# Shaping a Nanobody Interface for RecU

The starting design is a 114-residue nanobody directed at the Holliday junction resolvase RecU from Burkholderia, or possibly one domain of it.

Starting nanobody: QVQLVESGGGLVQAEGSLRLSCLVSGDIPSNSTKGWYRQAPGKQREFVARITSDGSIAYADSVRGRFTISKDNSKKTLYLQMGSLQPEDTAVYYCRLAFVVDYWGQGTQVTVSS

Target: MSIVWKDAESEFESFFAPFGKRAHVQRLTDTAYVRGSTGRAASFKDAQPSDYIITLEGTTFYAEVKSTQSEPSFPFSMIKKSQWAAARMVTAAGGHYRFYIRRETTKRWYVVPAVVFITHTAKSIRWHEIDGYLI

Structure prediction before any mutation:
Amino acid sequence: MSIVWKDAESEFESFFAPFGKRAHVQRLTDTAYVRGSTGRAASFKDAQPSDYIITLEGTTFYAEVKSTQSEPSFPFSMIKKSQWAAARMVTAAGGHYRFYIRRETTKRWYVVPAVVFITHTAKSIRWHEIDGYLI
Amino acid sequence: QVQLVESGGGLVQAEGSLRLSCLVSGDIPSNSTKGWYRQAPGKQREFVARITSDGSIAYADSVRGRFTISKDNSKKTLYLQMGSLQPEDTAVYYCRLAFVVDYWGQGTQVTVSS
Repeated sequence: MSIVWKDAESEFESFFAPFGKRAHVQRLTDTAYVRGSTGRAASFKDAQPSDYIITLEGTTFYAEVKSTQSEPSFPFSMIKKSQWAAARMVTAAGGHYRFYIRRETTKRWYVVPAVVFITHTAKSIRWHEIDGYLI
Repeated sequence: QVQLVESGGGLVQAEGSLRLSCLVSGDIPSNSTKGWYRQAPGKQREFVARITSDGSIAYADSVRGRFTISKDNSKKTLYLQMGSLQPEDTAVYYCRLAFVVDYWGQGTQVTVSS
């Protein structure tokens, strides 16, 4: 018996359930907030570095969740400029940034450290090139 | 929680063979992927082979046809059979268990002499 998850983010979150209290899964959402020095409201939308910040067994990392029907490659156009910037800055600081990608044609997941995408020179990466990150 | 212990490395002549083992202990997710990576001095760690929980196998192009990955679930052991070894295969070989995060072993040294 298997559970078929409609959206990738729900399935991603379910992966952490077996860890119980050893995992803290914090979803980051774009927020609009009111700011004004004269009492007038102003709404701003801050781009988030990733979809999630996760602490698992003492290690904290950024997790970006993507899904696509694209074949034969994962297109880097799915990664927002703010996510690229965060991935580069976090990696340069020695931190952990990971892409969790569901390939919708197979429903299989790839867990790819950001450095793999950062150092790749093309605008997409073939699924075969990341076979080593299939889980 | 999860521990990986590699063994079977050593010194071998070119064209020789070795079999690496990786004992996996702890709470192992049933849908985890297991694999081998290697790191030569001065180089980045590179993919060698992996086997998924449903038995799907992939190899790096540099080892395809010479190396064979396998597992024995009853012994909780992952294997890498290495044949036709060449000096460029010299590296520390690491066992990896991947689910939503990676678990790594300490590595075992393989040295191939000409």

Each chain is numbered sequentially, without an antibody numbering scheme. The structures and effects described here are model predictions, untested by experiment.

The binder's CDR3 lies on a largely hydrophobic patch: Phe99 and Val100 meet target helix residues Phe15 and Phe19, while Val101 rests on strand residues Leu56, Phe61 and Arg98. Binder Thr33, Tyr37, Arg50 and Arg96 hydrogen-bond to the backbone of the target's terminal segment, Asp131 to Ile135, and binder Asp54 forms a salt bridge with target Arg108.

Each variant is compared with the parent sequence, meaning the best design so far. All substitutions are in the binder.

## The phenylalanine patch and the terminal backbone

The first variant changes Phe99 to Ser, removing a ring that packs against target Phe15 and Phe19. The substitution appears neutral for predicted binding, and the parent stays. Serine only grazes target Val111 and Ile135, but binder Arg50 gains a salt bridge to target Asp131, which may offset the lost packing.

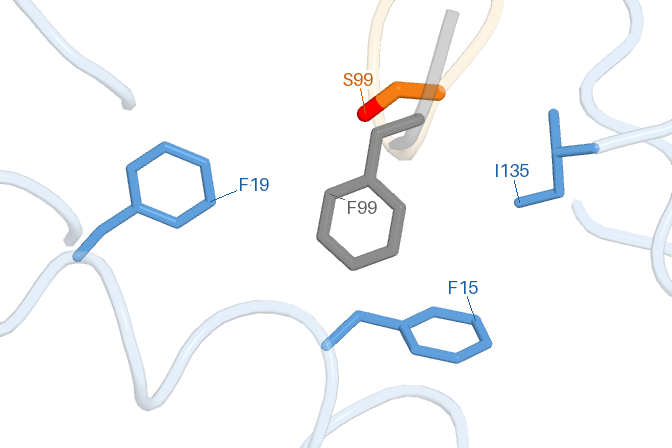
Phe99 to Ser, with the old side chain in gray, the new one in orange, and target Phe15, Phe19 and Ile135 in blue. The close-ups each come from a single predicted structure, whose polar contacts are dashed; the text goes by what most predictions agree on, which may be fewer bonds.

Changing Phe99 to Tyr adds a hydroxyl to the same ring. This sequence is predicted to bind about as tightly as the parent, which is retained. Tyrosine packs on target Phe19 and hydrogen-bonds to the Phe15 backbone, while binder Arg50 loses its packing on target Leu134, apparently an even exchange.

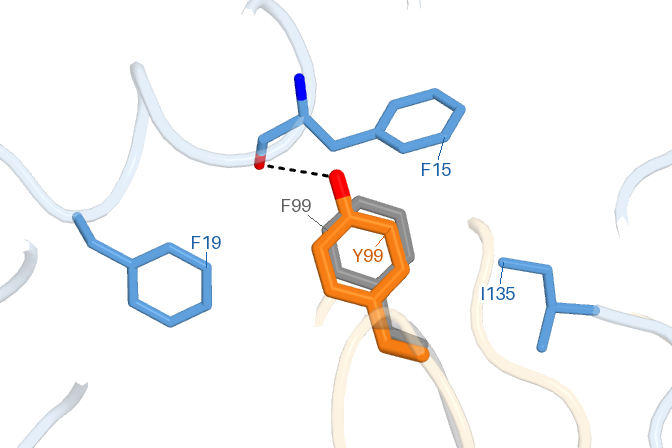
Phe99 to Tyr, beside target Phe15, Phe19 and Ile135.

In CDR2, Arg50 hydrogen-bonds to the backbone of target Asp131 and packs on Leu134. After Arg50 to Gln, the binder is expected to gain affinity, and this variant becomes the parent. Glutamine itself makes little contact, and binder Tyr37 and Phe47 release target Gly132. However, binder Ser53 now hydrogen-bonds to the backbone of target Ile135, and Phe99 packs on that residue, so the benefit may come from a shift in seating.

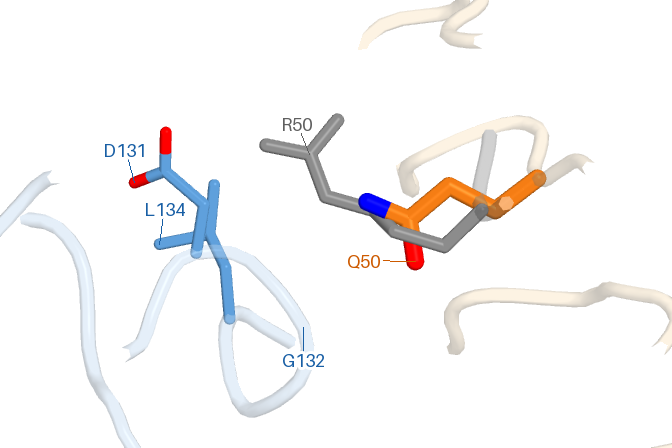
Arg50 to Gln, beside target Asp131, Gly132 and Leu134.

## CDR3 on the hydrophobic face

Val100 to Trp enlarges a residue that packs on target Phe15, Phe16, Phe19 and Tyr100 and makes a backbone hydrogen bond to that tyrosine. In the model, the substitution compromises binding and is dropped. Tryptophan keeps the hydrogen bond and the phenylalanine contacts, and binder Arg96 gains packing on target Tyr133. But binder Phe99 loses target Phe15 and Phe19, suggesting that the bulky indole crowds out its neighbor.

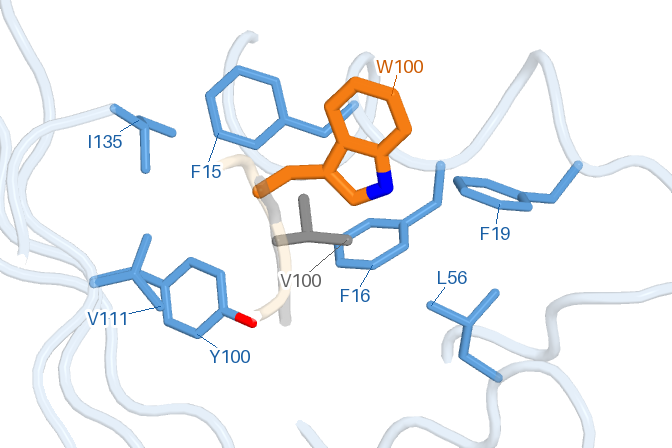
Val100 to Trp, among target residues including Phe15, Phe16, Phe19 and Tyr100.

Phe99 to Val puts a small, branched side chain in place of the ring, which now touches target Phe15, Phe19 and Ile135. The sequence is predicted to bind far more loosely and is set aside. No reliable binding arrangement emerges. Size alone is a poor explanation, since serine was tolerated, although in an earlier parent.

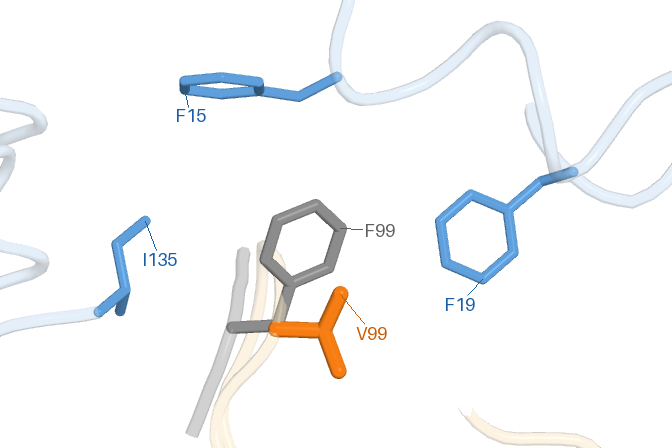
Phe99 to Val, beside target Phe15, Phe19 and Ile135.

Tyr103 only brushes target Phe19, Leu56 and Glu57. With Tyr103 to Asp, the computed affinity falls steeply, so tyrosine stays. The model cannot place this variant with confidence. A carboxylate near target Glu57 may be repelled, or the tyrosine may support the binder's own loop.

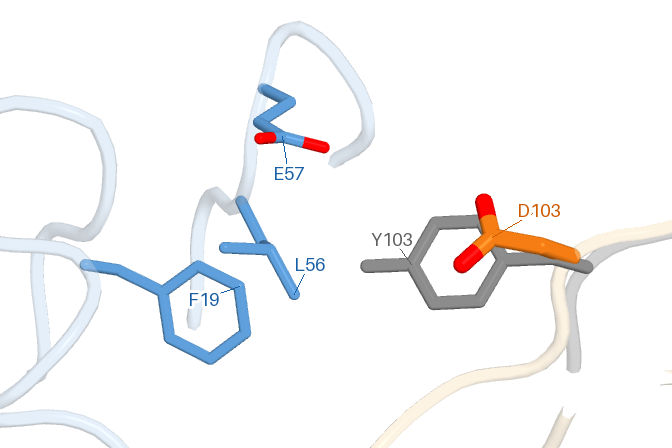
Tyr103 to Asp, near target Phe19, Leu56 and Glu57.

Phe99 to Met offers a flexible hydrophobic chain in place of the ring against target Phe15, Phe19 and Ile135. The calculation indicates severely compromised binding, and the parent is kept. Methionine holds only Phe19, and a restored hydrogen bond from binder Tyr37 to target Gly132 evidently does not compensate.

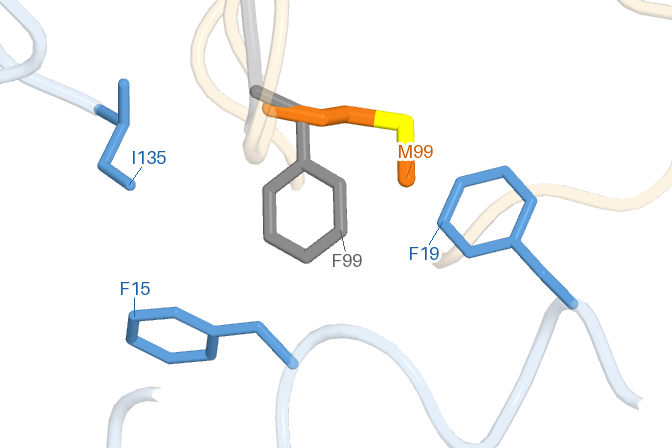
Phe99 to Met, beside target Phe15, Phe19 and Ile135.

Phe99 to Ile presents a branched aliphatic group to the same residues. This sequence is expected to bind much more loosely and is also discarded. It has no dependable modelled complex, suggesting that hydrophobicity alone does not satisfy this position.

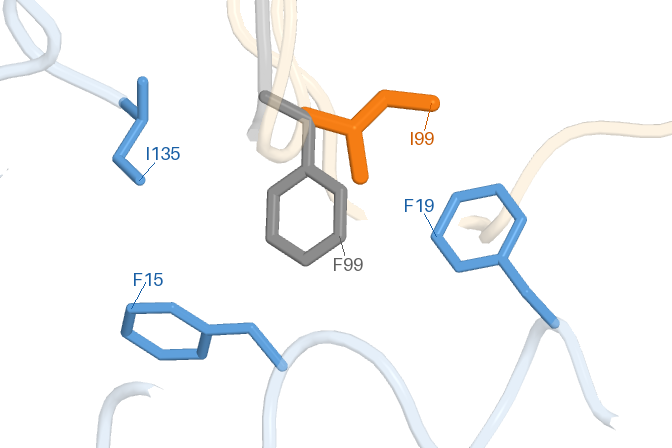
Phe99 to Ile, beside target Phe15, Phe19 and Ile135.

## CDR2 and CDR3 around the terminal segment

Thr52 makes only glancing contact with target Arg108 and Leu134. After Thr52 to Tyr, the binder shows a predicted gain in affinity, and the substitution is carried forward. Tyrosine packs on target Leu134 and hydrogen-bonds to the Asp131 backbone. Its long ring and terminal hydroxyl probably reach partners that threonine cannot engage well.

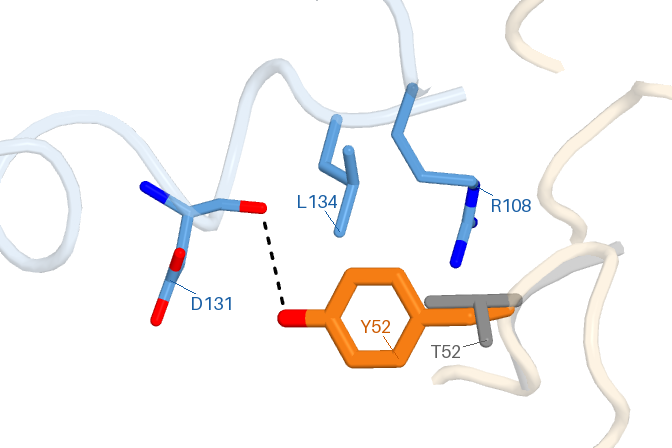
Thr52 to Tyr, beside target Arg108, Asp131 and Leu134.

The next variant combines Ala98 to Trp with Val100 to Phe. The alanine skims target Ile135, while the valine sits against the phenylalanine patch and target Tyr100. Together, the substitutions appear to weaken predicted binding greatly, and neither is kept. Yet tryptophan packs on target Val111, Tyr133 and Ile135, phenylalanine extends to Phe12, and both make new hydrogen bonds involving backbone. These contacts do not explain the loss; strain is possible, but neither substitution can be singled out.

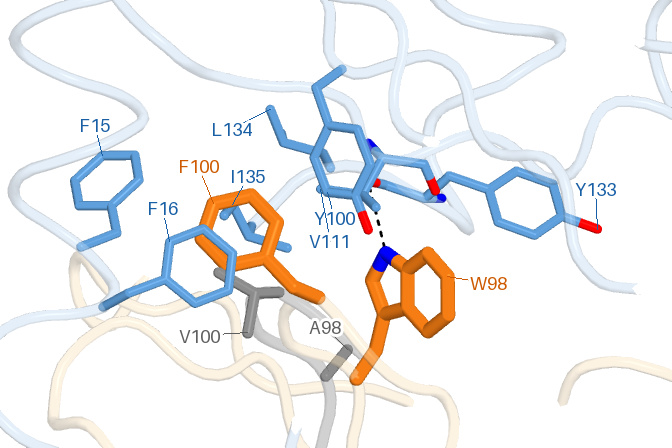
Ala98 to Trp and Val100 to Phe, among target residues including Phe15, Tyr100, Tyr133 and Ile135.

Tyr52 to Glu is paired with Ser53 to Arg. The tyrosine engages target Asp131 and Leu134, and the serine hydrogen-bonds to target Arg108 and the Ile135 backbone. The sequence is predicted to bind far less tightly and is rejected. No convincing complex forms in the model. Each new charge could face a like charge, glutamate near Asp131 and arginine near Arg108, though their effects are not separated.

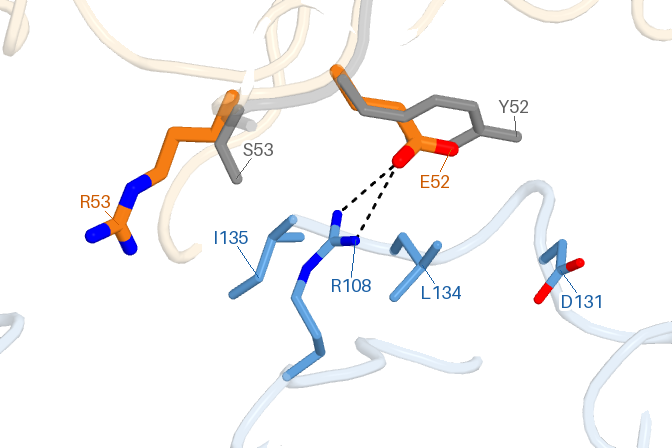
Tyr52 to Glu and Ser53 to Arg, near target Arg108, Asp131, Leu134 and Ile135.

## CDR3 across the helix and strands

Phe99 to Leu again replaces the ring that contacts target Phe15, Phe19 and Ile135. The binder is expected to lose affinity, so phenylalanine remains. Leucine leaves the helix and barely reaches target Val111 and Ile135. Serine sat similarly without penalty, but with a new salt bridge elsewhere that this variant does not gain.

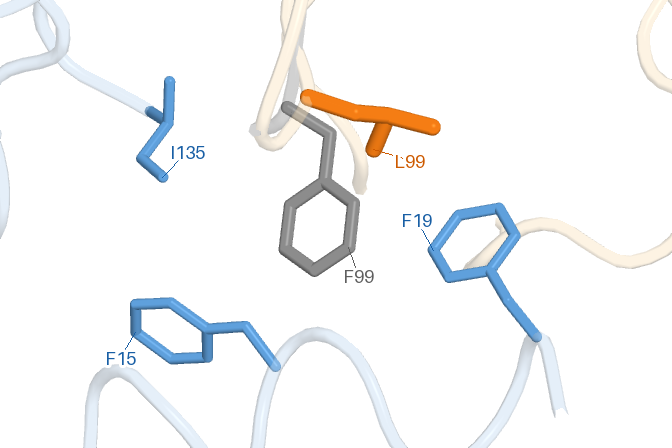
Phe99 to Leu, beside target Phe15, Phe19 and Ile135.

Val101 to Pro comes with Tyr103 to Trp. The valine packs on target Leu56, Phe61 and Arg98, and the tyrosine lies at the edge of that patch. In the calculation, the pair sharply compromises binding and is not adopted. The binder's placement becomes uncertain. Proline may distort the loop, or tryptophan may fit poorly.

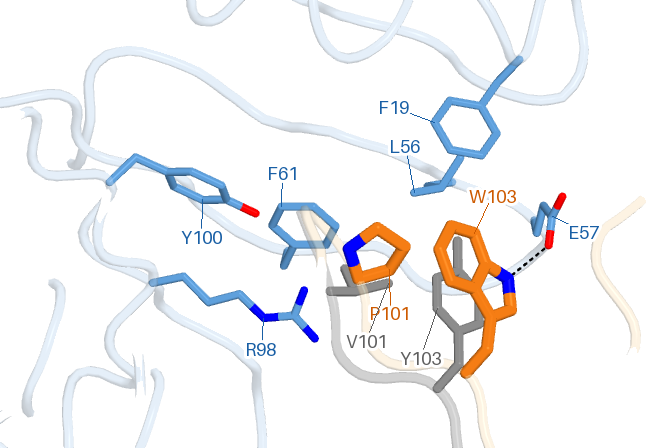
Val101 to Pro and Tyr103 to Trp, near target residues including Phe19, Leu56, Phe61 and Arg98.

## The binder's contacts along the end of the target

Thr33 to Ser is combined with Asp54 to Thr. Thr33 hydrogen-bonds to the backbone of target Leu134, and Asp54 packs and forms a salt bridge with target Arg108. This sequence is predicted to bind more tightly and becomes the parent. Ser33 bonds to the backbone of both Leu134 and Ile135, while Thr54 keeps the packing without the salt bridge. Binder Gln50 also bonds to the Leu134 backbone, and Ser53 pairs backbone to backbone with Ile135. A closer fit to the terminus seems likely, though the credit cannot be divided between the substitutions.

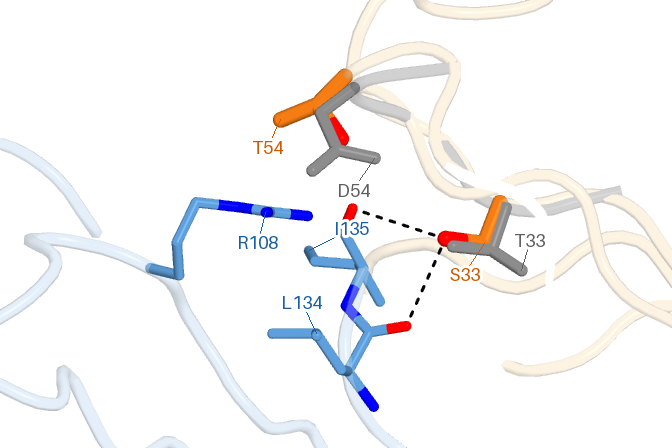
Thr33 to Ser and Asp54 to Thr, beside target Arg108, Leu134 and Ile135.

Gln50 to Arg restores the original residue, replacing the glutamine now bonded to target Leu134. The binder shows a computed gain in affinity, and arginine is carried forward. It packs on target Gly132, unlike the starting arginine. Since the opposite substitution helped earlier, the preference here probably depends on the neighbors that have since changed.

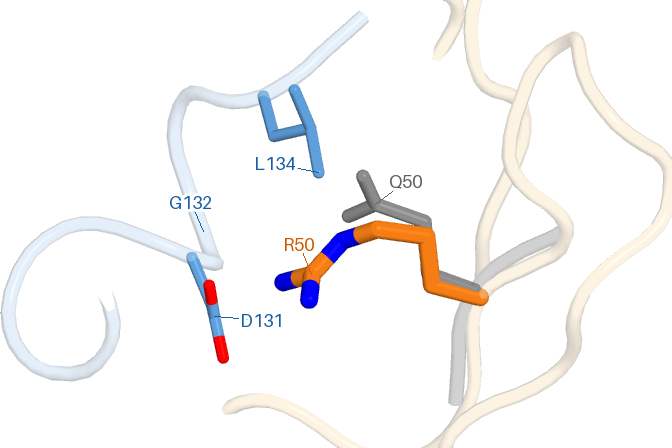
Gln50 to Arg, beside target Asp131, Gly132 and Leu134.

Ala58 to Lys alters a residue with no persistent target contact. The substitution appears neutral for predicted binding, and alanine stays. Lysine forms a salt bridge with target Asp131, but the cost of desolvating and ordering a flexible charged chain may cancel the benefit.

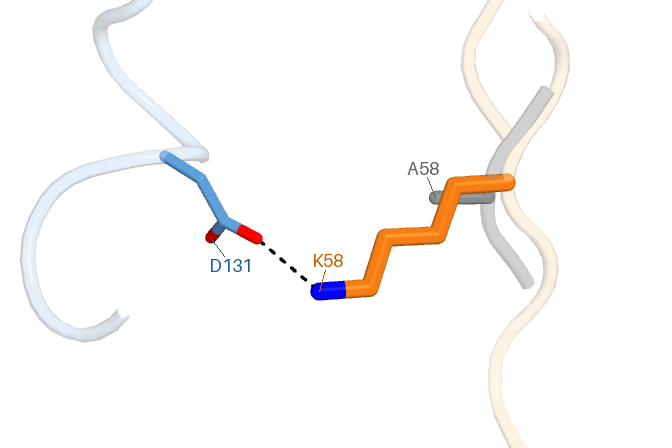
Ala58 to Lys, near target Asp131.

Phe99 to Gln puts a polar amide where the ring packs on target Phe15 and Phe19. The sequence is predicted to bind far more loosely and is not retained. The model finds no trustworthy arrangement, so contacts cannot supply a reason.

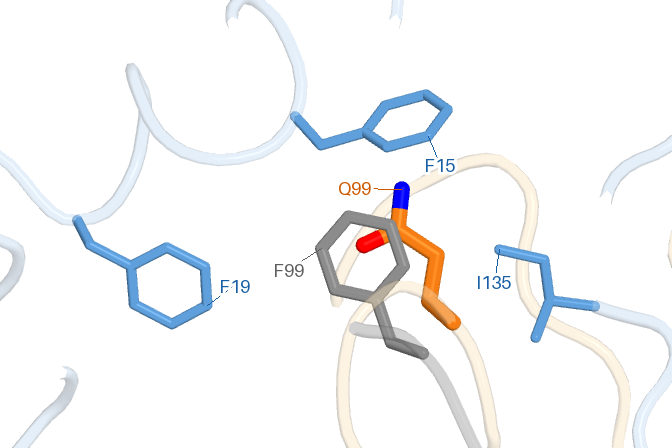
Phe99 to Gln, beside target Phe15, Phe19 and Ile135.

## The resulting interface

The best design carries Thr33 to Ser, Thr52 to Tyr and Asp54 to Thr. Its interface is modelled with confidence, and it is predicted to bind far better than the starting design.

Final nanobody: QVQLVESGGGLVQAEGSLRLSCLVSGDIPSNSSKGWYRQAPGKQREFVARIYSTGSIAYADSVRGRFTISKDNSKKTLYLQMGSLQPEDTAVYYCRLAFVVDYWGQGTQVTVSS

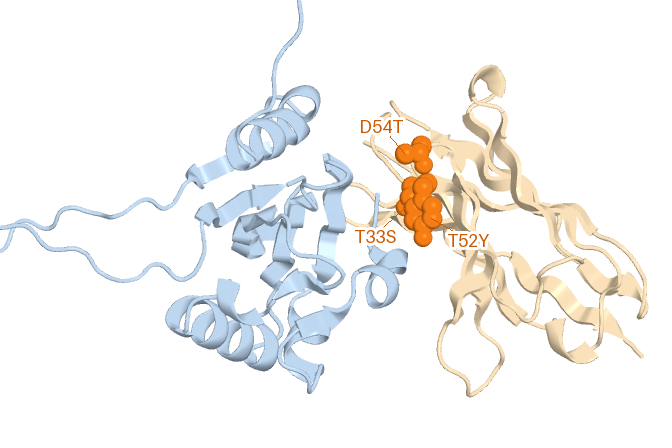
The whole final complex, with the target in pale blue, the binder in pale orange and the side chains that differ from the start as orange spheres.

On the hydrophobic face, the predictions favor binder Phe99 against target Phe15 and Phe19, a compact Val100 with its backbone bonded to target Tyr100, and Val101 against target Leu56, Phe61 and Arg98. Tyr103 is worth keeping despite its light contact. Tyrosine and serine are tolerated at position 99 in the starting context, whereas the aliphatic residues and glutamine fare poorly in later parents.

At the target's terminal segment, the predictions favor backbone hydrogen bonds supported by packing. Binder Tyr52 spans target Asp131 and Leu134, Ser53 bonds to Ile135, and Arg96 bonds to Gly132. Small, neutral Ser33 and Thr54 work as a pair, packing on Ile135 and Arg108 in the final model, and Arg50 suits that setting. Extra salt bridges bring no clear predicted gain. The changes to avoid are added bulk around binder positions 98 and 100, the proline and tryptophan pair at 101 and 103, and charges placed near like charges on the target.